# Side-chain swaps in a nanobody against a Bifidobacterium simiarum RNA helicase

Target sequence: MTDDIRIQLDYLQGPIWISDYETGEPLTGNTIVDTDLEVRRINKEISDLYTSYYEIDSHGQACWFNEEKEKSDKPRMLHLLQQLNKRLSVINDGSFIVDDRETPRVEAL

Starting nanobody sequence: QVQLVESGGGLVQAGGSLRLSCAASGRTSRIAAMGWFRQAPGKEREFVAVVLWVTGRTDYAHSVKGRFTISRDNAKNTVYLQMNSLKPEDTAVYYCAVEQALPGRTLKQYWGQGTQVTVSS

Co-folded model of the target and the binder:
Amino acid sequence: MTDDIRIQLDYLQGPIWISDYETGEPLTGNTIVDTDLEVRRINKEISDLYTSYYEIDSHGQACWFNEEKEKSDKPRMLHLLQQLNKRLSVINDGSFIVDDRETPRVEAL
Amino acid sequence: QVQLVESGGGLVQAGGSLRLSCAASGRTSRIAAMGWFRQAPGKEREFVAVVLWVTGRTDYAHSVKGRFTISRDNAKNTVYLQMNSLKPEDTAVYYCAVEQALPGRTLKQYWGQGTQVTVSS
């Protein structure tokens, strides 16, 4: 059996589905992915960056998603996603396949 | 699908204090922010305070800065508003609000039923 590892961002989800957003620990059920400390570090950094795009709205809503900040951060986010994919490739013993849905989305921003 | 229950309102003398609580229940995943709004008779609902759920960052309406403090207990999905140095102008129905993140980078807002705060002079 080969595990499918999805890469996708949403609020408090990802980039590796599913993860603990406070620690960055992946909870995929694949031991190699779930226990790698470098994956965990990069996973957390990407999640934190994405969460920072949800900001206080000074004009009467509590919170909004700042699309312009996301667009301006495009090179930074792409670099982090590349680092994540590279680390996953290095540790992959054949037990999983990466389904990266996020990198194409960020490239199109 | 998110239910909000406020408590802690009441009648208080000017200069006094009240503490409001609001607990979220139901489908409480993906909360992005919780906050407080108020509506006085004949006026539009206005922003009072907000806390971002993950980072704990806060903001306040100018009219309440230094007197009101918002805080949260993430484990209980509960937000609090400590209201000090209350003035008659603070008299209003206070509403709890939650912003829940939806797919596609949008947010949905849910409201409580409101709790009356009356500040006598």
């Amino acid at each position: 059996m080969t595990d499918d590892i999805r890469i996708q961002l949403d609020y408090l989800q990802g980039p590796i589905w599913i993860s603990d957003y406070e620690t960055g620990e992946p909870l995929t059920g694949n031991t190699i992915v779930d226990t790698d400390l470098e994956v965990r570090r990069i996973n957390k950094e990407i999640s934190d960056l994405y969460t920072s795009y949800y900001e206080i709205d000074s004009h009467g809503q509590a919170c909004w998603f700042n699309e312009e900040k996301e667009k301006s951060d495009k090179p930074r986010m792409l670099h982090l996603l590349q680092q994540l994919n590279k680390r996953l490739s290095v540790i992959n013993d054949g037990s999983f396949i990466v389904d990266d849905r996020e990198t194409p989305r960020v490239e199109a921003l | 699908q998110v239910q909000l229950v406020e408590s802690g309102g009441g009648l208080v003398q000017a200069g006094g204090s009240l503490r409001l609580s609001c607990a979220a229940s139901g489908r409480t995943s993906r909360i992005a922010a919780m906050g407080w709004f108020r509506q006085a008779p004949g006026k539009e609902r206005e922003f009072v305070a907000v806390v971002l759920w993950v980072t704990g960052r806060t903001d306040y309406a100018h009219s309440v800065k230094g007197r009101f403090t918002i805080s949260r207990d993430n484990a209980k999905n509960t937000v609090y508003l400590q209201m000090n140095s209350l003035k008659p102008e603070d008299t209003a129905v206070y509403y709890c609000a939650v912003e829940q993140a939806l797919p596609g980078r949008t947010l949905k807002q849910y409201w409580g039923q409101g709790t009356q705060v009356t500040v006598s002079s």

The target is an RNA helicase from Bifidobacterium simiarum, or possibly one domain of it, and the binder is a 121-residue nanobody (VHH). Residues are numbered sequentially along each chain, without an antibody numbering scheme. All structures and outcomes here are computed predictions, plausible but untested by experiment.

The site centres on the target's strand residues Tyr54, Ile56, Cys63, Trp64 and Phe65 and the loop from Ser58 to Ala62. Another target loop contributes Asp10 to Gln13, and helices supply Tyr50 and Arg105. Of the binder's three recognition loops, CDR1 lies mainly against target Tyr11, CDR2 gathers around target Ile56, and CDR3 reaches from target Ala62 to the helices. Each candidate is made from, and compared with, the best design so far, called the parent sequence.

## Candidate 1: p.Glu99Phe

The CDR3 swap p.Glu99Phe ranks lower than the parent sequence and is dropped. Binder Glu99 packs against target Ala62 and Cys63 and hydrogen-bonds to the Ala62 backbone. Phenylalanine keeps the packing but cannot make the bond, which suggests that a polar group is useful here. Binder Arg30 also loses its hydrogen bond to the target Tyr11 backbone.

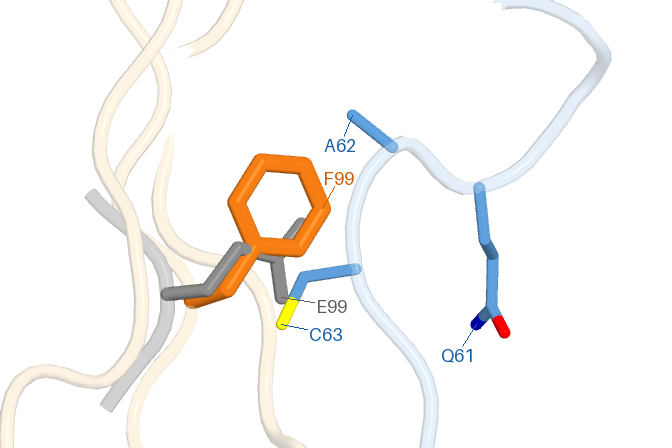
The swap p.Glu99Phe beside target Gln61, Ala62 and Cys63, with the old side chain gray, the new one orange and target residues blue. The close-ups each come from a single predicted structure, whose polar contacts are dashed; the text counts only contacts that most of the models share.

## Candidate 2: p.Arg57Leu

In CDR2, p.Arg57Leu is predicted to strengthen binding and enters the parent sequence. Both arginine and leucine only graze target Ile56, so the contacts do not explain the gain. Removing a long, charged side chain from beside a hydrophobic residue is one possible reason.

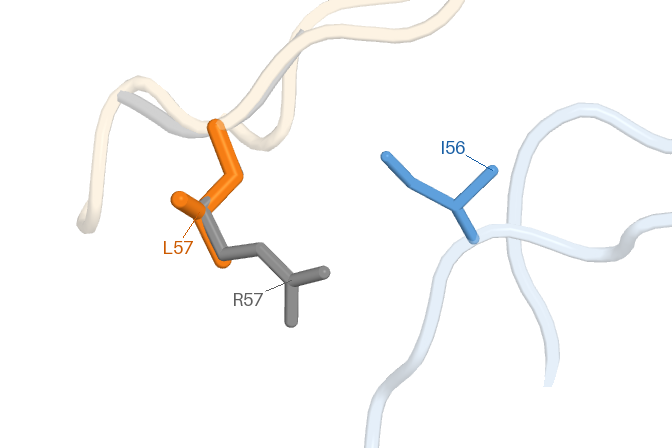
The swap p.Arg57Leu beside target Ile56.

## Candidate 3: p.Arg30Leu and p.Leu102Pro

Together, p.Arg30Leu and p.Leu102Pro are expected to hurt, and neither is kept. In CDR1, Arg30 forms a salt bridge with target Asp10, rests against target Tyr11 and hydrogen-bonds to its backbone. Leucine retains only a faint touch on Tyr11. Binder position 102 hardly meets target Asp10 before or after, although proline could restrict the shape of CDR3. Either swap may be responsible.

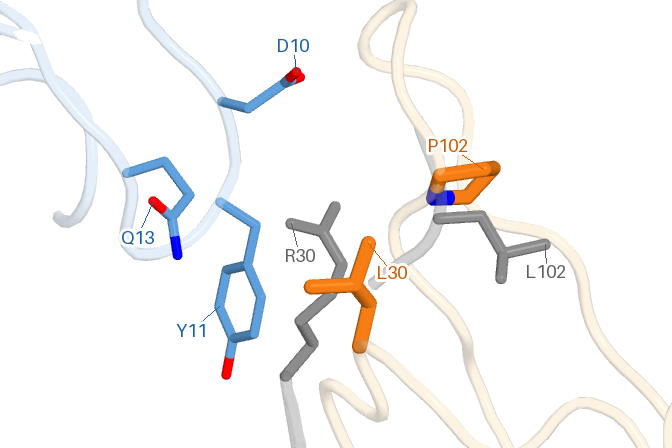
The swaps p.Arg30Leu and p.Leu102Pro with target Asp10, Tyr11 and Gln13.

## Candidate 4: p.Ala101Leu and p.Arg105Ala

The candidate carrying p.Ala101Leu and p.Arg105Ala ranks far lower and is discarded. In the parent's CDR3, Ala101 sits against target Tyr11, while binder Arg105 hydrogen-bonds to target Tyr50 and lies along target Tyr50, Phe65 and Arg105. The candidate cannot be placed reliably, so its contacts are unknown. Leucine may crowd position 101, and alanine is probably too short to replace the arginine.

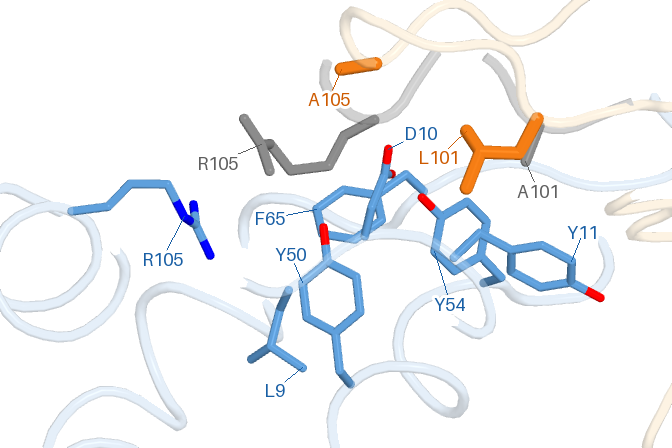
The swaps p.Ala101Leu and p.Arg105Ala laid onto the parent's pose, with target residues including Tyr11, Tyr50, Phe65 and Arg105.

## Candidate 5: p.Leu52Val and p.Arg105Thr

With p.Leu52Val and p.Arg105Thr, the modelled interface deteriorates sharply, so the parent sequence stands. In CDR2, Val52 still meets target Ile56 but loses leucine's contact with target Cys63. Binder Thr105 keeps only target Phe65, giving up the hydrogen bond to target Tyr50. Arginine's reach may outweigh the cost of lying near the like-charged target Arg105, though the pair does not isolate that effect.

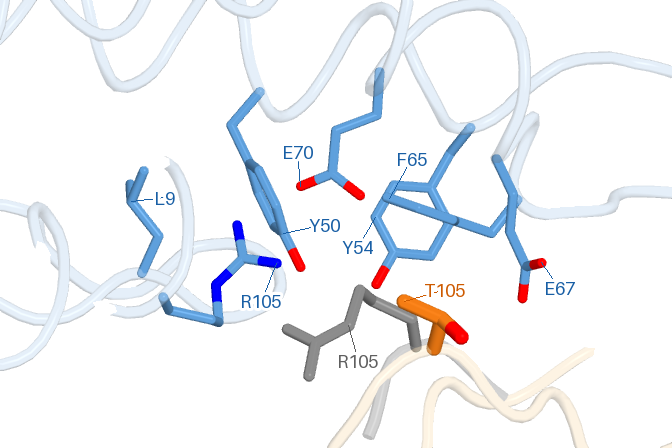
The swap p.Arg105Thr with target residues including Tyr50, Phe65 and Arg105.

## Candidate 6: p.Arg30Tyr

The swap p.Arg30Tyr ranks higher and is carried forward. The binder gives up its salt bridge to target Asp10 and arginine's hydrogen bond to the target Tyr11 backbone. In exchange, tyrosine spreads across target Tyr11, Leu12 and Gln13. A broad ring apparently suits this loop better than a charge, perhaps because water competes strongly with surface salt bridges.

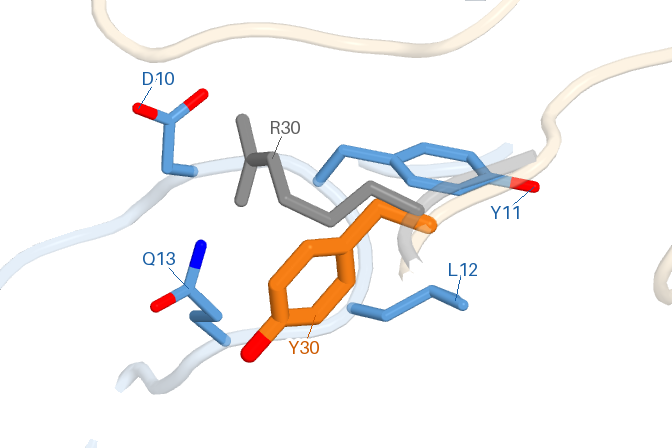
The swap p.Arg30Tyr with target Asp10, Tyr11, Leu12 and Gln13.

## Candidate 7: p.Glu99Ser and p.Gln109Glu

With p.Glu99Ser and p.Gln109Glu, the modelled interface improves, and both CDR3 swaps join the parent sequence. Binder Ser99 hydrogen-bonds to the target backbone at Cys63 as well as Ala62. Binder Gln109 only skims the target, whereas Glu109 rests against target Gln61 and bonds to the Ala62 backbone.

Elsewhere, binder Asp59 gains a hydrogen bond to target Ser58, and binder Ala32 and Leu107 reach target Cys63 and Phe65, respectively. A small polar residue at 99 may let the surfaces settle together, but the credit belongs to the pair.

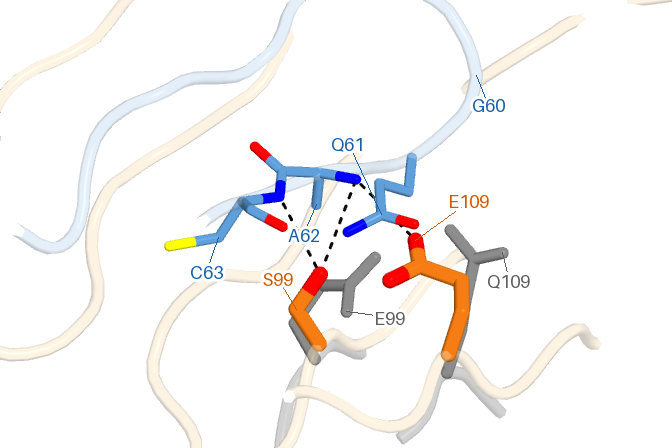
The swaps p.Glu99Ser and p.Gln109Glu with target Gly60, Gln61, Ala62 and Cys63.

## Candidate 8: p.Val50Gly and p.Ser99Ile

Combining p.Val50Gly with p.Ser99Ile is predicted to weaken binding, and both are set aside. In CDR2, Val50 lies against target Ile56 and Ala62, while glycine scarcely reaches Ile56. Binder Ile99 contacts target Gln61, Ala62 and Cys63 but lacks serine's hydroxyl and its bonds to the backbone. New packing, including framework Phe47 against target Ile56, seems not to repay these losses.

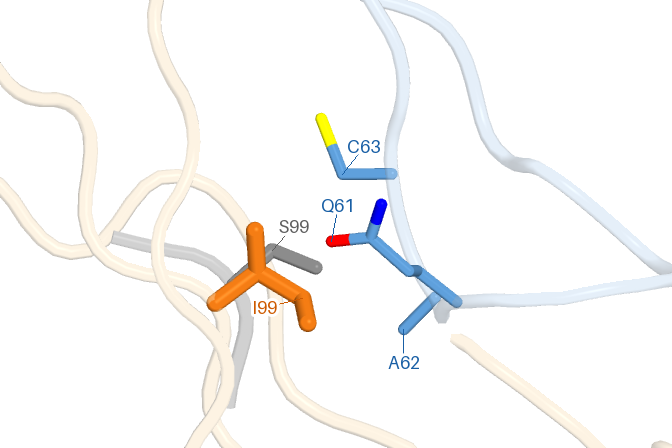
The swap p.Ser99Ile with target Gln61, Ala62 and Cys63.

## Candidate 9: p.Leu52Tyr

On its own, p.Leu52Tyr ranks far lower and is rejected. Tyrosine preserves leucine's contact with target Ile56 and adds a hydrogen bond to the target Tyr54 backbone. However, binder Leu57 loses the packing it has by now acquired against Ile56, and binder Asp59 loses its bond to target Ser58. The larger ring may displace its CDR2 neighbours, although these losses alone need not explain so large a drop.

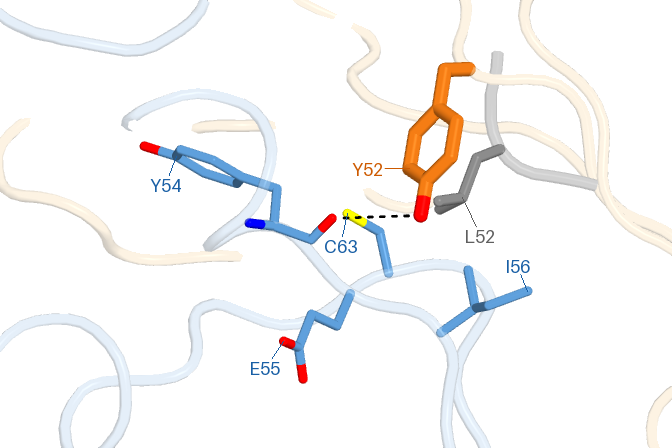
The swap p.Leu52Tyr with target Tyr54, Glu55, Ile56 and Cys63.

## Candidate 10: p.Leu57Thr and p.Asp59Asn

The pair p.Leu57Thr and p.Asp59Asn is expected to hurt considerably and is not retained. Threonine largely loses leucine's contact with target Ile56. Asparagine stays against Ile56 but bonds to its backbone in place of target Ser58. In CDR1, Tyr30 and Ile31 both lose their hold on target Tyr11, suggesting that a change in CDR2 can shift how the whole binder sits.

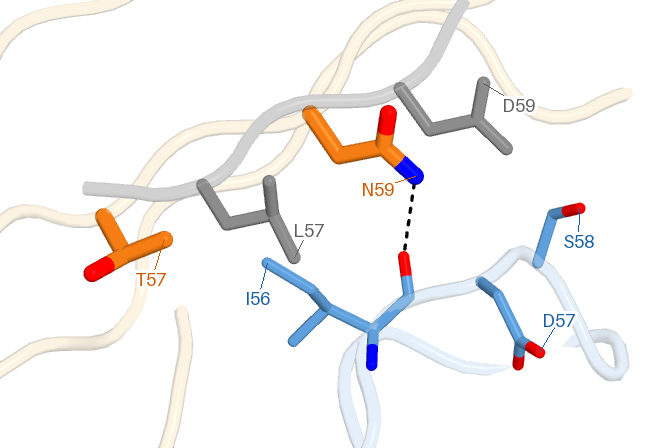
The swaps p.Leu57Thr and p.Asp59Asn with target Ile56, Asp57 and Ser58.

## Candidate 11: p.Glu109Asn

The swap p.Glu109Asn leaves the ranking about the same, so the parent sequence keeps Glu109. Asparagine still lies against target Gln61 and now hydrogen-bonds to it, while the bond to the target Ala62 backbone disappears. One polar contact seems to substitute for another, implying that a negative charge is not essential here.

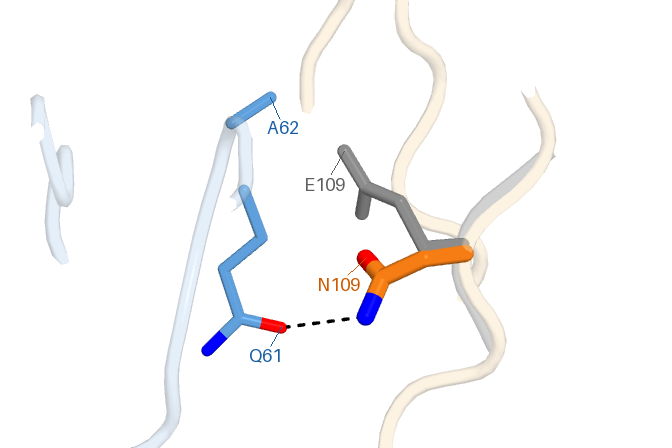
The swap p.Glu109Asn with target Gln61 and Ala62.

## Candidate 12: p.Leu57Arg and p.Thr58Val

With p.Leu57Arg and p.Thr58Val, the modelled interface deteriorates greatly, and both swaps are dropped. The restored arginine only brushes target Ile56, as does either residue at binder position 58. Binder Tyr30 loses target Gln13, and binder Asp59 its bond to target Ser58. This agrees with the earlier benefit of removing Arg57, but valine may contribute too.

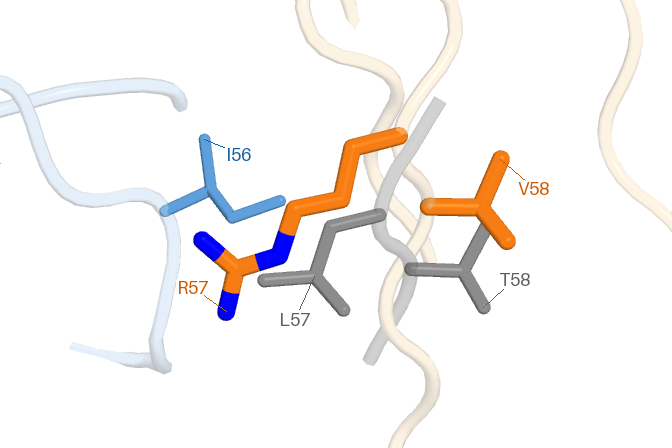
The swaps p.Leu57Arg and p.Thr58Val beside target Ile56.

## Candidate 13: p.Leu57Ala and p.Leu107Glu

Introducing p.Leu57Ala and p.Leu107Glu is predicted to weaken binding severely, and the parent sequence is unchanged. No dependable pose emerges. In the parent, binder Leu57 meets target Ile56, and binder Leu107 nestles among target Tyr54, Cys63, Trp64 and Phe65. Placing a carboxylate in that largely aromatic patch is a likely cost, because it must shed water without an obvious partner, though alanine's share is unknown.

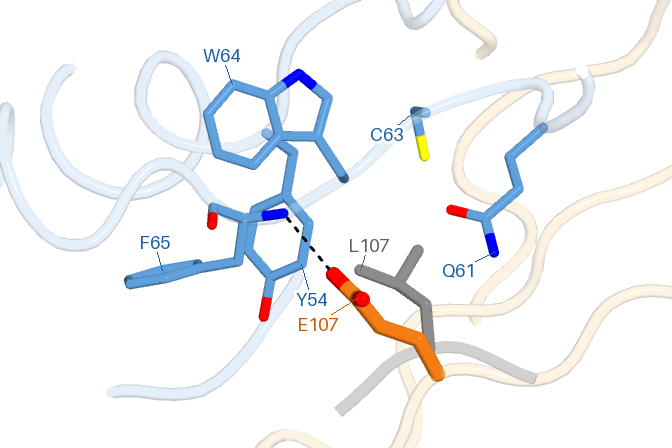
The swap p.Leu107Glu with target Tyr54, Gln61, Cys63, Trp64 and Phe65.

## Candidate 14: p.Ser99Leu and p.Arg105Tyr

The candidate with p.Ser99Leu and p.Arg105Tyr ranks far lower and goes no further. Its position on the target is too uncertain for contacts to be read. Leucine cannot reproduce serine's bonds to the backbone of target Ala62 and Cys63, and a rigid tyrosine may be unable to follow arginine's path to target Tyr50.

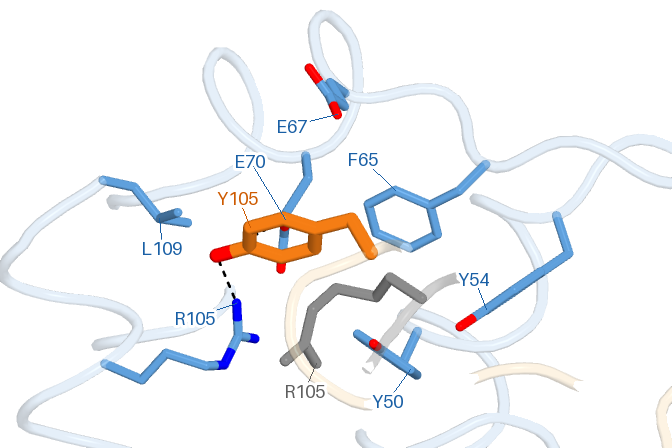
The swap p.Arg105Tyr with target residues including Tyr50, Tyr54, Phe65 and Arg105.

## Candidate 15: p.Thr58Asn

For p.Thr58Asn, predicted binding is essentially unchanged, and Thr58 stays. Both side chains make only glancing contact with target Ile56. Binder Leu57, Asp59 and Leu107 lose their respective contacts with target Ile56, Ser58 and Phe65 at no evident cost, so a vanished contact is not always a sufficient explanation for an outcome.

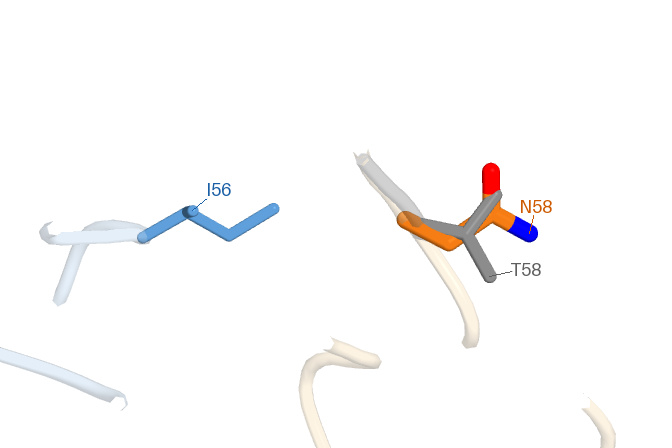
The swap p.Thr58Asn beside target Ile56.

## Candidate 16: p.Ala33Val and p.Pro103Glu

Together, p.Ala33Val and p.Pro103Glu are expected to hurt badly and are discarded. The model finds no convincing placement for this candidate. In the parent, CDR1 Ala33 fits against target Ala62 and Cys63, where valine may be too bulky. Binder Pro103 lies at the fringe of target Asp10, so glutamate could both loosen CDR3 and bring like charges together.

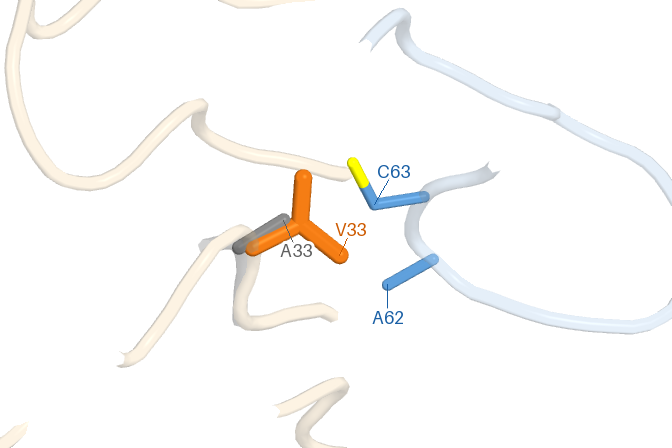
The swap p.Ala33Val laid onto the parent's pose, with target Ala62 and Cys63.

## Candidate 17: p.Ser99Val and p.Ala101Glu

Pairing p.Ser99Val with p.Ala101Glu ranks far lower, and neither is adopted. Without a trustworthy pose, any explanation rests on the parent's contacts. Valine removes the hydroxyl that bonds to the target backbone at Ala62 and Cys63. Glutamate puts bulk and charge where alanine's methyl group meets target Tyr11, next to the acidic Asp10.

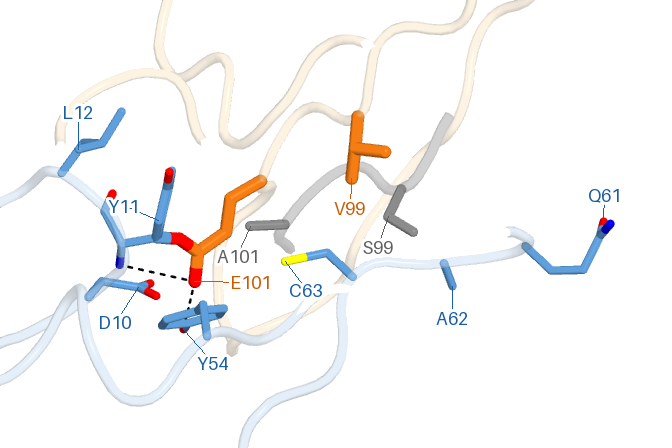
The swaps p.Ser99Val and p.Ala101Glu with target residues including Asp10, Tyr11, Ala62 and Cys63.

## Candidate 18: p.Leu57Ser

The swap p.Leu57Ser ranks about level with the parent sequence, which retains leucine. Serine hardly reaches target Ile56, so leucine's packing there appears dispensable. The earlier gain at this position probably owes more to removing arginine than to adding a hydrophobic group.

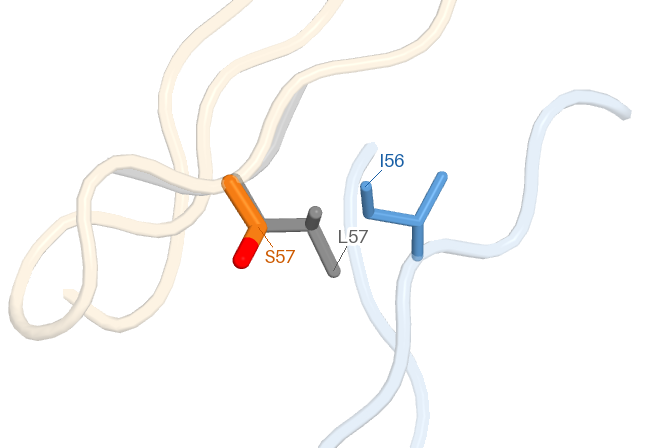
The swap p.Leu57Ser beside target Ile56.

## Candidate 19: p.Ile31Asp

In CDR1, p.Ile31Asp is predicted to weaken binding greatly and is rejected. Both residues hydrogen-bond to target Tyr11 through their own backbone, and the only contact lost is between binder Leu57 and target Ile56. The contacts therefore do not account for the drop. Aspartate might unsettle CDR1 or be disfavored near this generally acidic target.

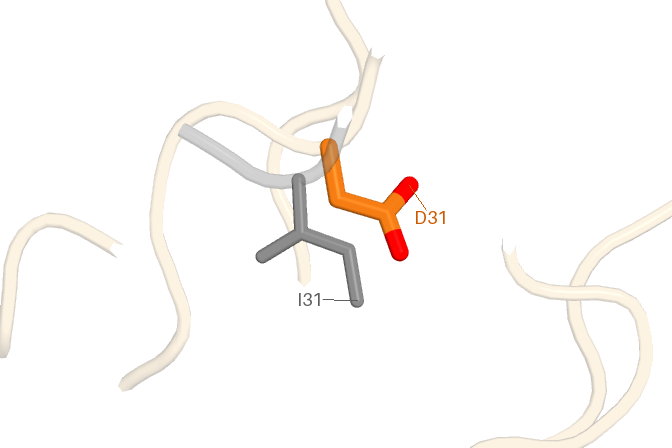
The swap p.Ile31Asp, with no target residue near enough to be drawn.

## The resulting design: p.Arg30Tyr, p.Arg57Leu, p.Glu99Ser and p.Gln109Glu

Candidate 7 is the best design overall. It ranks far higher than the starting nanobody, and its interface is predicted with confidence.

Final sequence: QVQLVESGGGLVQAGGSLRLSCAASGRTSYIAAMGWFRQAPGKEREFVAVVLWVTGLTDYAHSVKGRFTISRDNAKNTVYLQMNSLKPEDTAVYYCAVSQALPGRTLKEYWGQGTQVTVSS

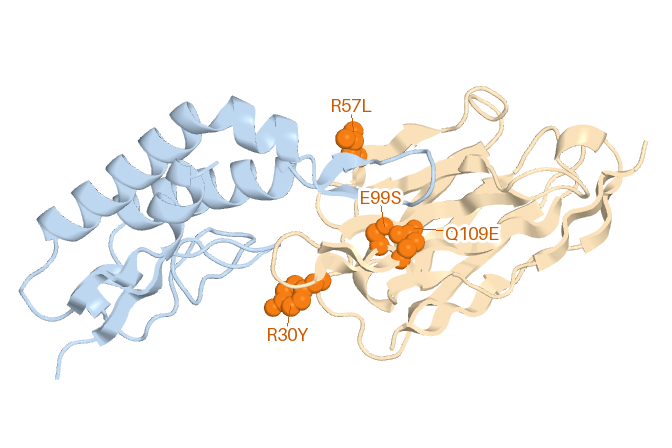
The whole final complex, with the target pale blue, the binder pale orange and the side chains that differ from the start as orange spheres.

## What this target wants from a binder

The predictions favor a tyrosine ring at binder position 30, spanning target Tyr11 to Gln13, and a small hydrogen-bonding residue at 99, facing the backbone of target Ala62 and Cys63. Every candidate with a hydrophobic residue at 99 ranks lower, although only phenylalanine is tested alone. Beside target Gln61, binder position 109 accepts glutamate or asparagine. Binder position 57 accepts leucine or serine, with arginine disfavored.

The predictions also favor keeping binder Leu52 against target Ile56 and Ile31 in CDR1. Paired swaps give less direct support for binder Val50 and Asp59 around target Ile56, binder Leu107 in the aromatic patch, binder Arg105 reaching target Tyr50, and small residues at binder positions 33 and 101. The clearest changes to avoid are tyrosine at 52 and aspartate at 31. With less certainty, the predictions also argue against replacing binder Arg105 or placing glutamate at 101, 103 or 107.